# Side-chain changes in a nanobody against a Bacillus YolD-like protein

A tyrosine sits just past the end of a strand in the target, a YolD-like family protein from Bacillus. That strand and a neighbouring helix bearing several glutamates formed much of the site for a 122-residue nanobody. All structures and binding effects described here were inferred by computation, and none was measured.

Target sequence: MLRDRGTIKWTAMMLPEHVARLKHDLAETKKTDKPIIDQQQTEEFESTIAYAMSVNKSLTFSVYNSGNINQLKGFTQYINYEKKMLHIKDLSHETHFIILDDIVGVSYD

Starting nanobody: EVQLVESGGGLVQPGGSLRLSCAASGFTFSRAIMGWFRQAPGQEREFVAWISRRGSFTYYSDSAKGRFTISRDNAKNTVYLQMNSLKPEDTGVYFCAKGSVFYAGGGVEASWGQGTQVTVSS

Predicted complex (target, then binder):
């Protein structure tokens, strides 16, 4: 019955000195097939998302959907690495569930 | 079933070093974010370090930064914590963690090992 939900803070002293290097942009924003994002880029996106979560800062996500890359600006509420899901609350307080593998870019705004 | 088995703890003098290991099974190790936490008697379990899936990014608590190094070997399904310049305040049980859900408020859902005791006597 009990799963350890953990009240232990993961964000204590999480200061990613490499965030300034995560300026890798989307290669393409036009209607195309889904861009190929390698594992290093995925880790860079995840690192940026984790940092922004820790300081309650919004991000602009570039999300692939049905042949298009759409922009979503919001605050990440959680990252579920088992289900590969991101929970984002946008500026209108609407909730979006985004598959991690569909994220093709992350930037500050 | 997720299984995490820590080893490498022990008794060490201040200024000494220890290397902790965590053998993992029951999941795809190379796709998991792994970490170390510790718990001193009478205290809450506290964050020490996290490492990304490929090992390209590491994160440390202030108390660990500069002294501890987290690493992983995905071929051996093992995560390590190299602890240098140990201090009495580093004493506690060190737990290996597989991170599942990370929350904006700082909470985490994780799978835990049984822990390994580290004692730094002054």
């Amino acid at each position: 019955m009990l799963r350890d939900r953990g009240t232990i803070k993961w964000t204590a002293m999480m200061l990613p000195e490499h965030v300034a290097r995560l300026k890798h942009d989307l290669a393409e924003t036009k209607k195309t097939d889904k861009p190929i994002i390698d594992q290093q880029q995925t880790e860079e996106f995840e690192s940026t998302i984790a940092y922004a979560m820790s300081v309650n800062k919004s991000l602009t996500f570039s999300v692939y959907n049905s042949g298009n890359i759409n922009q979503l600006k919001g605050f990440t509420q959680y990252i579920n690495y088992e289900k590969k899901m991101l929970h984002i609350k946008d500026l209108s307080h609407e909730t979006h569930f985004i598959i991690l593998d569909d994220i093709v870019g992350v930037s500050y705004d | 079933e997720v299984q995490l088995v820590e080893s490498g703890g022990g008794l060490v003098q201040p200024g000494g070093s220890l290397r902790l290991s965590c053998a993992a099974s029951g999941f795809t190790f190379s796709r998991a974010i792994m970490g170390w936490f510790r718990q001193a008697p009478g205290q809450e379990r506290e964050f020490v370090a996290w490492i990304s899936r490929r090992g390209s990014f590491t994160y440390y608590s202030d108390s660990a930064k500069g002294r501890f190094t987290i690493s992983r070997d995905n071929a051996k399904n093992t995560v390590y914590l190299q602890m240098n310049s140990l201090k009495p305040e580093d004493t506690g049980v060190y737990f290996c963690a597989k991170g599942s859900v990370f929350y904006a408020g700082g909470g985490v859902e994780a799978s835990w090992g049984q822990g390994t005791q580290v004692t730094v006597s002054s």

Numbering runs sequentially along each chain and follows no antibody scheme. In the starting model, the tyrosine, target Tyr81, met binder Ile33 and Phe102. The binder's CDR3 loop formed backbone hydrogen bonds with target Gln77, Ile79 and Tyr81, while CDR2 lay against the helix around target Glu43.

Candidate 1. With G99I, S100L and F102M in CDR3, the binder was predicted to grip the target far better than the starting design did. Ile99 packed against target Tyr81, which glycine had only grazed. Leu100 gave up a hydrogen bond to target Glu82 but still rested on it, and Met102 exchanged target Trp10 for Met53 as the pose shifted. Better nonpolar packing may explain the gain, though no single change could be credited. All three were carried forward.

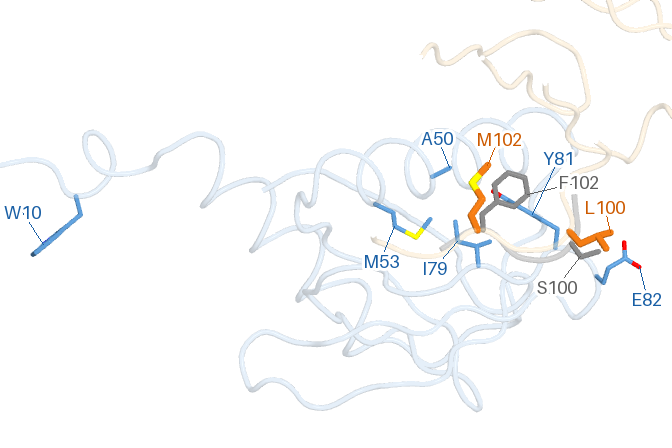
F102M and S100L near target Trp10, Met53, Tyr81 and Glu82, with old side chains gray, new ones orange and target residues blue. Here and below, any dashes link polar atoms that lie close in one sampled model; the text follows the consensus of the predictions, so the two can differ.

Candidate 2. R54N in CDR2 strengthened predicted binding. Asn54 preserved arginine's packing and backbone hydrogen bond with target Glu43 and added a hydrogen bond to target Gln40, as did binder Ser56. The short amide may have fitted this part of the helix more neatly in this design, which became the best design so far.

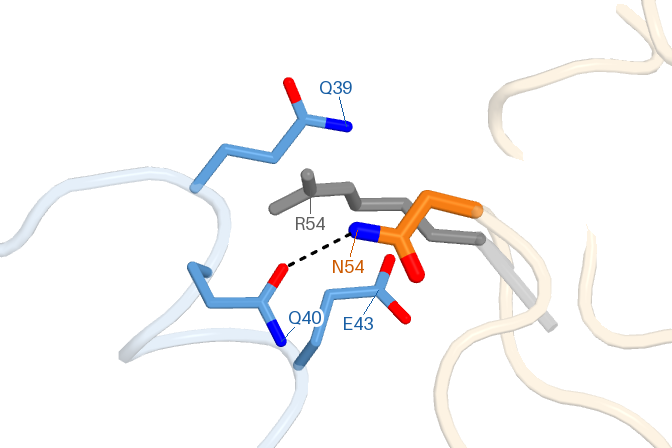
R54N beside target Gln39, Gln40 and Glu43.

Candidate 3. With S52G in CDR2 and M102L in CDR3, computed binding went down. Glycine, lacking a hydroxyl, lost serine's hydrogen bond to target Glu43. Leu102 retained methionine's contacts and added packing against target Trp10 and Ile79 in a shifted pose. The missing hydrogen bond was a plausible cause, and neither change was kept.

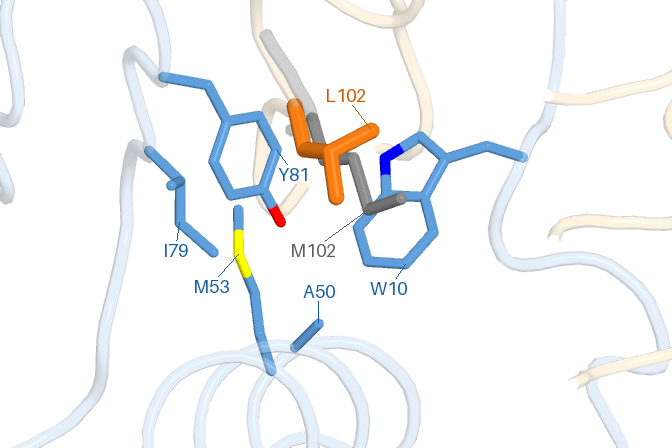
M102L among target Trp10, Met53, Ile79 and Tyr81, with the old binder laid onto the new pose.

Candidate 4. Predicted engagement of the target by the I33S, V101Q and M102Y variant fell sharply. Previously, Ile33 in CDR1 had touched target Tyr81, Val101 had covered target Tyr78 and Asn80, and Met102 had met target Met53 and Tyr81. The variant could not be placed reliably, so its contacts were unknown. More polar side chains may have suited these packing positions poorly. The changes were dropped.

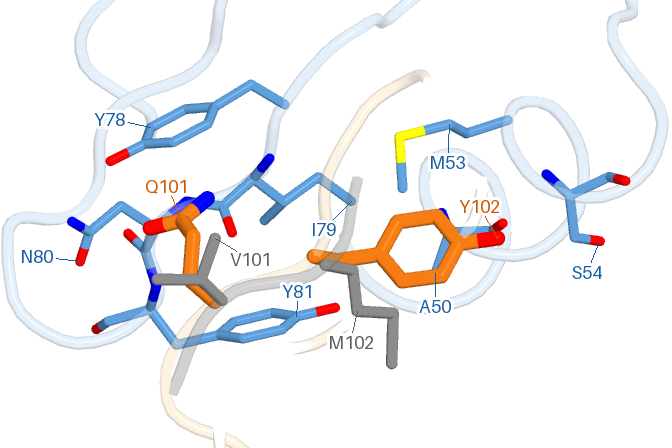
M102Y and V101Q near target Met53, Tyr78, Asn80 and Tyr81, with the variant laid onto the earlier design's pose.

Candidate 5. Compared with the best design so far, I99L gave worse modelled binding. Both isomers packed against target Tyr81, but binder Trp50 lost touch with target Ser47, and binder Ala104 with target Met53. The contact at position 99 itself did not explain the decline. Isoleucine stayed.

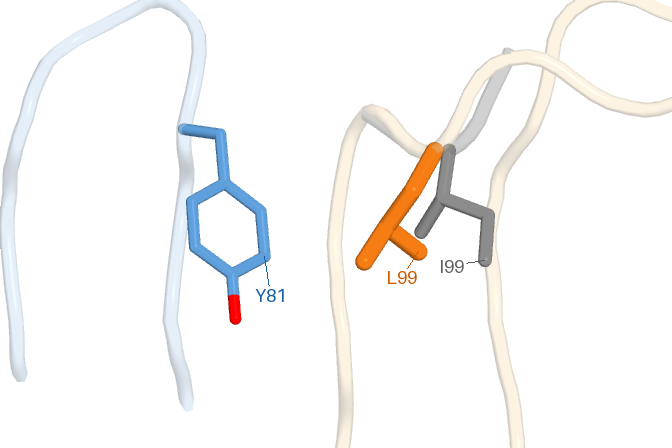
I99L beside target Tyr81, with the old binder laid onto the new pose.

Candidate 6. Here F57Y in CDR2 and I99R in CDR3 were examined, and predicted binding was enhanced. Tyr57 lay on target Glu43, Glu44 and Ser47 as phenylalanine had, bringing a hydroxyl to a polar surface. Arg99 still packed against target Tyr81 and also hydrogen-bonded to it. Binder Gly105 gained a backbone bond with target Met53, while binder Trp50 and Met102 lost some packing. Either change could have helped, and the pair became part of the best design so far.

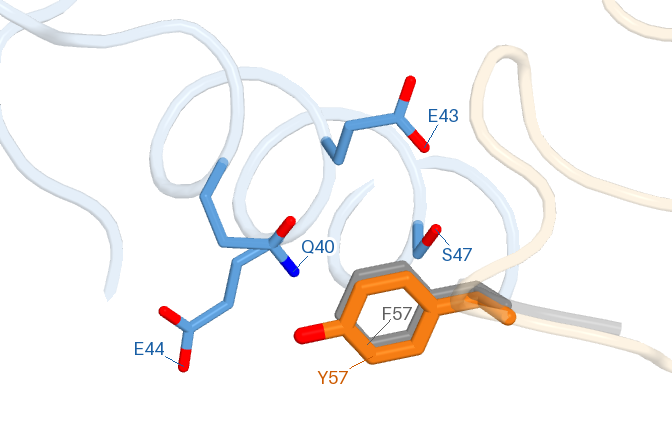
F57Y against target Gln40, Glu43, Glu44 and Ser47.

Candidate 7. With V101F and M102A, the binder was expected to grip the target far worse. Val101 had rested on target Tyr78 and Asn80, and Met102 had reached Ala50, Met53 and Ser54 on the target helix. No trustworthy arrangement emerged for the variant. The ring may have crowded the strand, or alanine may have left a gap against the helix. Both changes were discarded.

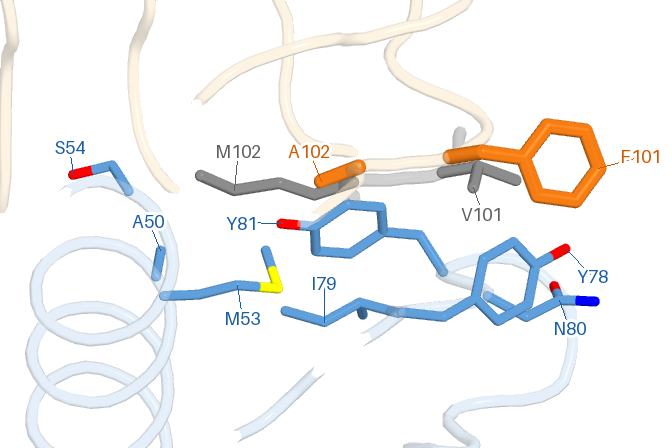
M102A and V101F near target Ala50, Met53, Ser54, Tyr78 and Asn80.

Candidate 8. R99I and A104P in CDR3 left predicted binding about the same. Ile99 kept the packing on target Tyr81 without the hydrogen bond. Proline, which has no backbone amide hydrogen, lost alanine's backbone bond with target Gln77 but packed against both Gln77 and Met53. Added packing, including that of binder Trp50 on the helix, may have offset the lost bonds. Neither change was adopted.

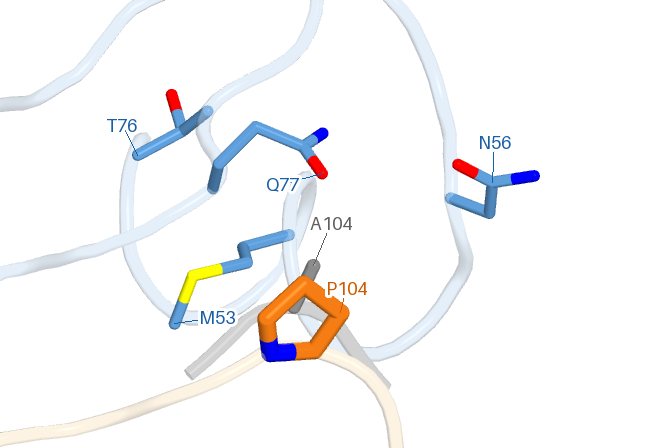
A104P beside target Met53, Asn56, Thr76 and Gln77.

Candidate 9. With S52F, L100F and V101I, modelled binding went down. Phe100 and Ile101 reproduced their predecessors' contacts with target Tyr78, Asn80, Tyr81 and Glu82. Phe52 replaced the hydrogen bond to target Glu43 with packing on target Glu46 and Ser47. A nonpolar ring beside acidic groups was the likeliest liability, although it was not tested alone. The set was rejected.

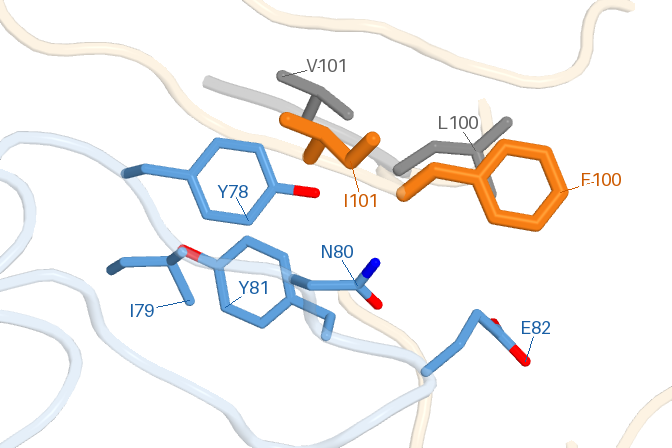
V101I and L100F along target Tyr78 to Glu82, with the old binder laid onto the new pose.

Candidate 10. Computed engagement by the R53S and A104L variant waned. In CDR2, Ser53 hydrogen-bonded to target Glu43 but could not replace arginine's salt bridge with target Glu46. Leu104 held on to target Gln77 and also reached Met53 and Asn56, and the pose shifted. Losing a positive charge beside the acidic helix may have outweighed that packing. Neither change was carried forward.

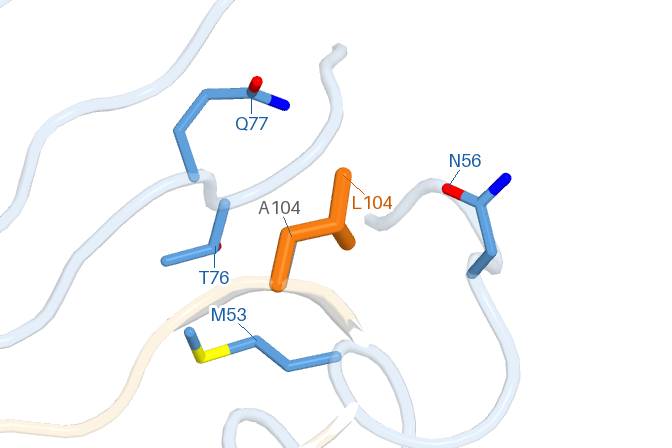
A104L near target Met53, Asn56, Thr76 and Gln77.

Candidate 11. Against the best design so far, N54R was predicted to be roughly equivalent. Arg54 kept the contacts with target Glu43 and traded the hydrogen bond to target Gln40 for packing on Gln39. Binder Ser56 switched its hydrogen bond from Gln40 to Glu43. Asparagine's advantage in candidate 2 therefore seemed to depend on the surrounding sequence. Asn54 was retained.

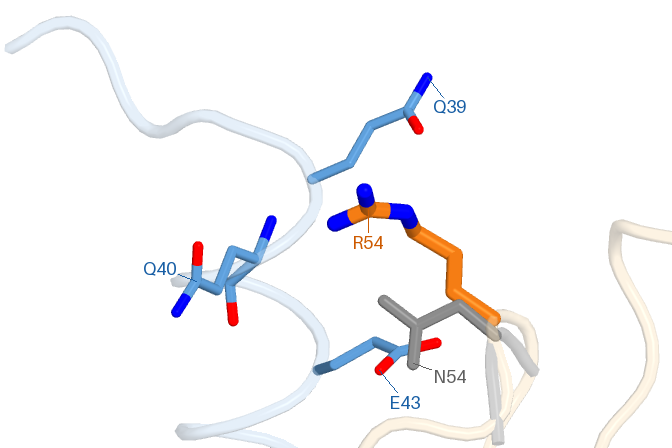
N54R beside target Gln39, Gln40 and Glu43.

Candidate 12. When G105K in CDR3 was examined, predicted binding was essentially unaffected. Lysine made the same backbone hydrogen bond with target Met53 as glycine and added no contact. An interaction made through the backbone probably left room for different side chains. Glycine remained.

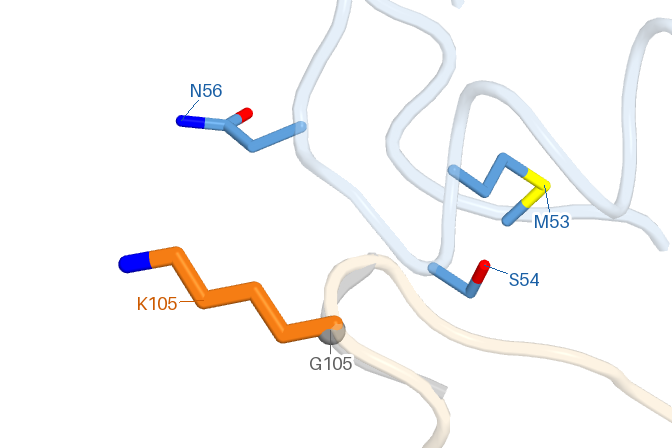
G105K near target Met53, Ser54 and Asn56.

Candidate 13. With N54K, S56Y and A104Y, the modelled binder gripped the target about as well as before. Lys54 and Tyr56 surrendered hydrogen bonds to target Gln40 while packing on target Gln39 and Glu43. Tyr104 kept the backbone bond with target Gln77 and extended to target Asn56 and Phe75. The pose shifted, and binder Arg53 lost its contacts with Glu43. Gains and losses apparently cancelled, and the changes were set aside.

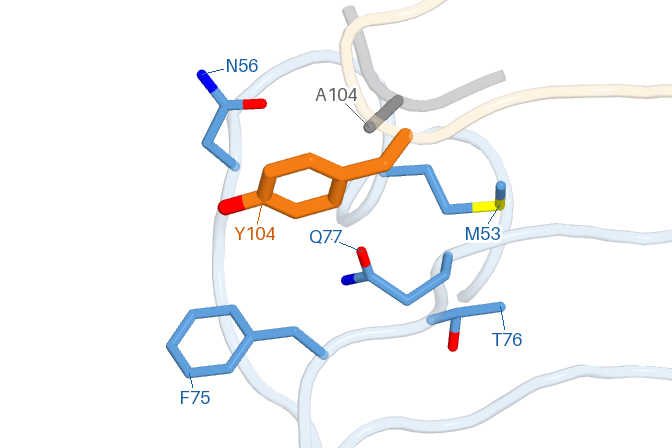
A104Y among target Met53, Asn56, Phe75 and Gln77, with the old binder laid onto the new pose.

Candidate 14. R99V left computed binding about unchanged. Valine packed on target Tyr81 without arginine's hydrogen bond. Binder Trp50 and Met102 regained packing, while binder Gly105 lost its backbone bond. Arginine thus appeared dispensable, which pointed indirectly to F57Y as a contributor in candidate 6. Arg99 stayed in place.

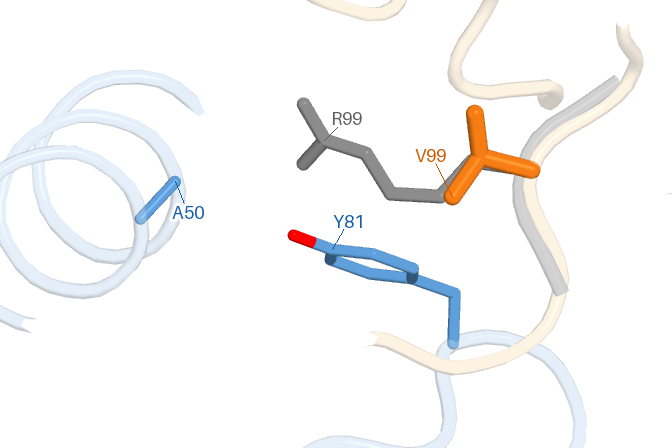
R99V beside target Ala50 and Tyr81.

Candidate 15. With R53Y in CDR2 and K98N in CDR3, predicted binding went down steeply. Tyr53 packed against target Glu46 and hydrogen-bonded to it, but the salt bridge was gone. Asn98 lost lysine's salt bridge with target Glu82 and merely brushed target Trp10 in a shifted pose. Removing charge pairs from both loops probably caused the drop, and the variant was discarded.

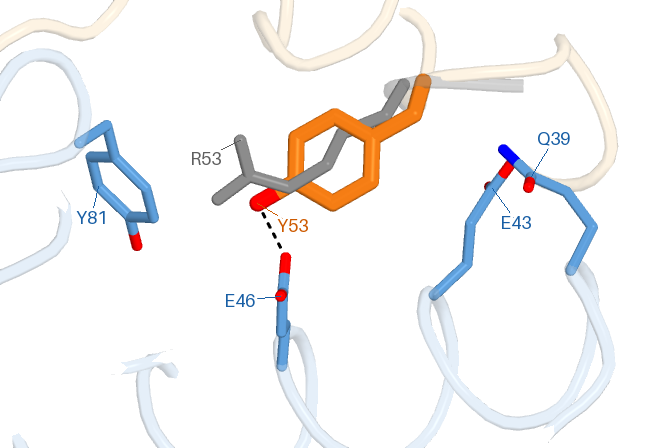
R53Y near target Gln39, Glu43, Glu46 and Tyr81, with the old binder laid onto the new pose.

Candidate 16. Modelled engagement by the S52R, R53Y and S56R variant weakened. Arg52 took over the salt bridge with target Glu46 from position 53 but gave up serine's hydrogen bond to target Glu43. Arg56 still bonded to target Gln40, whereas binder Asn54 lost its hold on Gln40 and Glu43. Extra positive charge in CDR2 seemed a poor substitute for the earlier arrangement, which was kept.

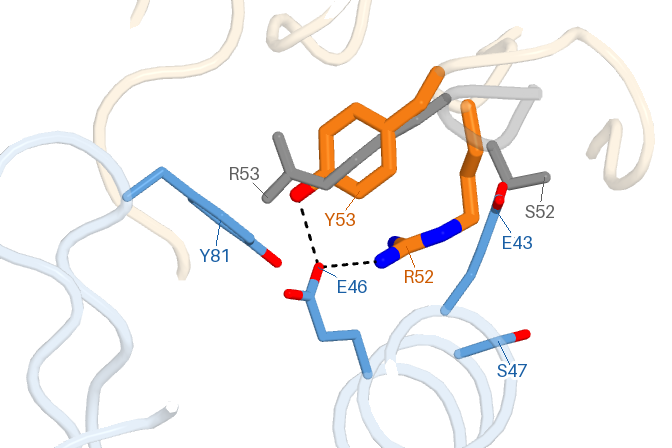
R53Y and S52R near target Glu43, Glu46, Ser47 and Tyr81.

Candidate 17. Relative to the best design so far, M102L gave similar predicted binding. Leucine preserved the backbone bond with target Ile79 and the packing on target Ala50 and Met53, and touched target Tyr81 in place of Ser54. This tolerance made S52G the likelier cause of the decline in candidate 3, although the backgrounds differed. Methionine was retained.

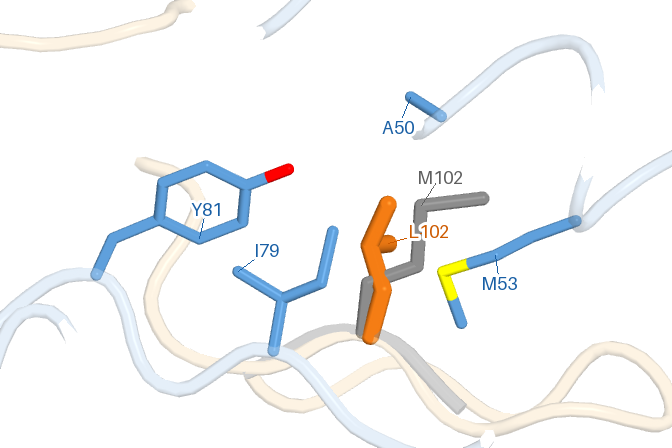
M102L among target Ala50, Met53, Ile79 and Tyr81, with the old binder laid onto the new pose.

The best design overall was candidate 6, which differed from the start by R54N, F57Y, G99R, S100L and F102M. Its interface was modelled with confidence, and it was predicted to bind far better than the starting nanobody.

Final sequence: EVQLVESGGGLVQPGGSLRLSCAASGFTFSRAIMGWFRQAPGQEREFVAWISRNGSYTYYSDSAKGRFTISRDNAKNTVYLQMNSLKPEDTGVYFCAKRLVMYAGGGVEASWGQGTQVTVSS

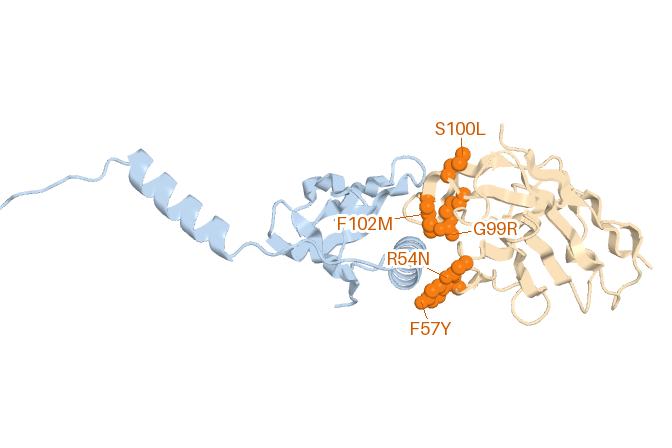
The whole final complex, with the target pale blue, the binder pale orange and side chains that differ from the start as orange spheres.

Along the target strand, the predictions favored a CDR3 that paired through its backbone and packed with aliphatic side chains, as in binder Leu100, Val101 and either methionine or leucine at 102. Against target Tyr81, beside binder Ile33, arginine or valine served at 99, as apparently did isoleucine, while leucine fared worse than isoleucine. Binder positions 104 and 105 accepted larger residues without evident gain.

Against the acidic surface, the predictions favored precisely placed partners: binder Ser52 for target Glu43, Arg53 for target Glu46 and Lys98 for target Glu82, with tyrosine at binder position 57 and a more freely chosen polar residue at 54. They argued against replacing the small hydroxyl side chain at 52, removing either salt bridge, or greatly altering size or polarity at 101 and 102, although each of these cautions rested on changes made in combination.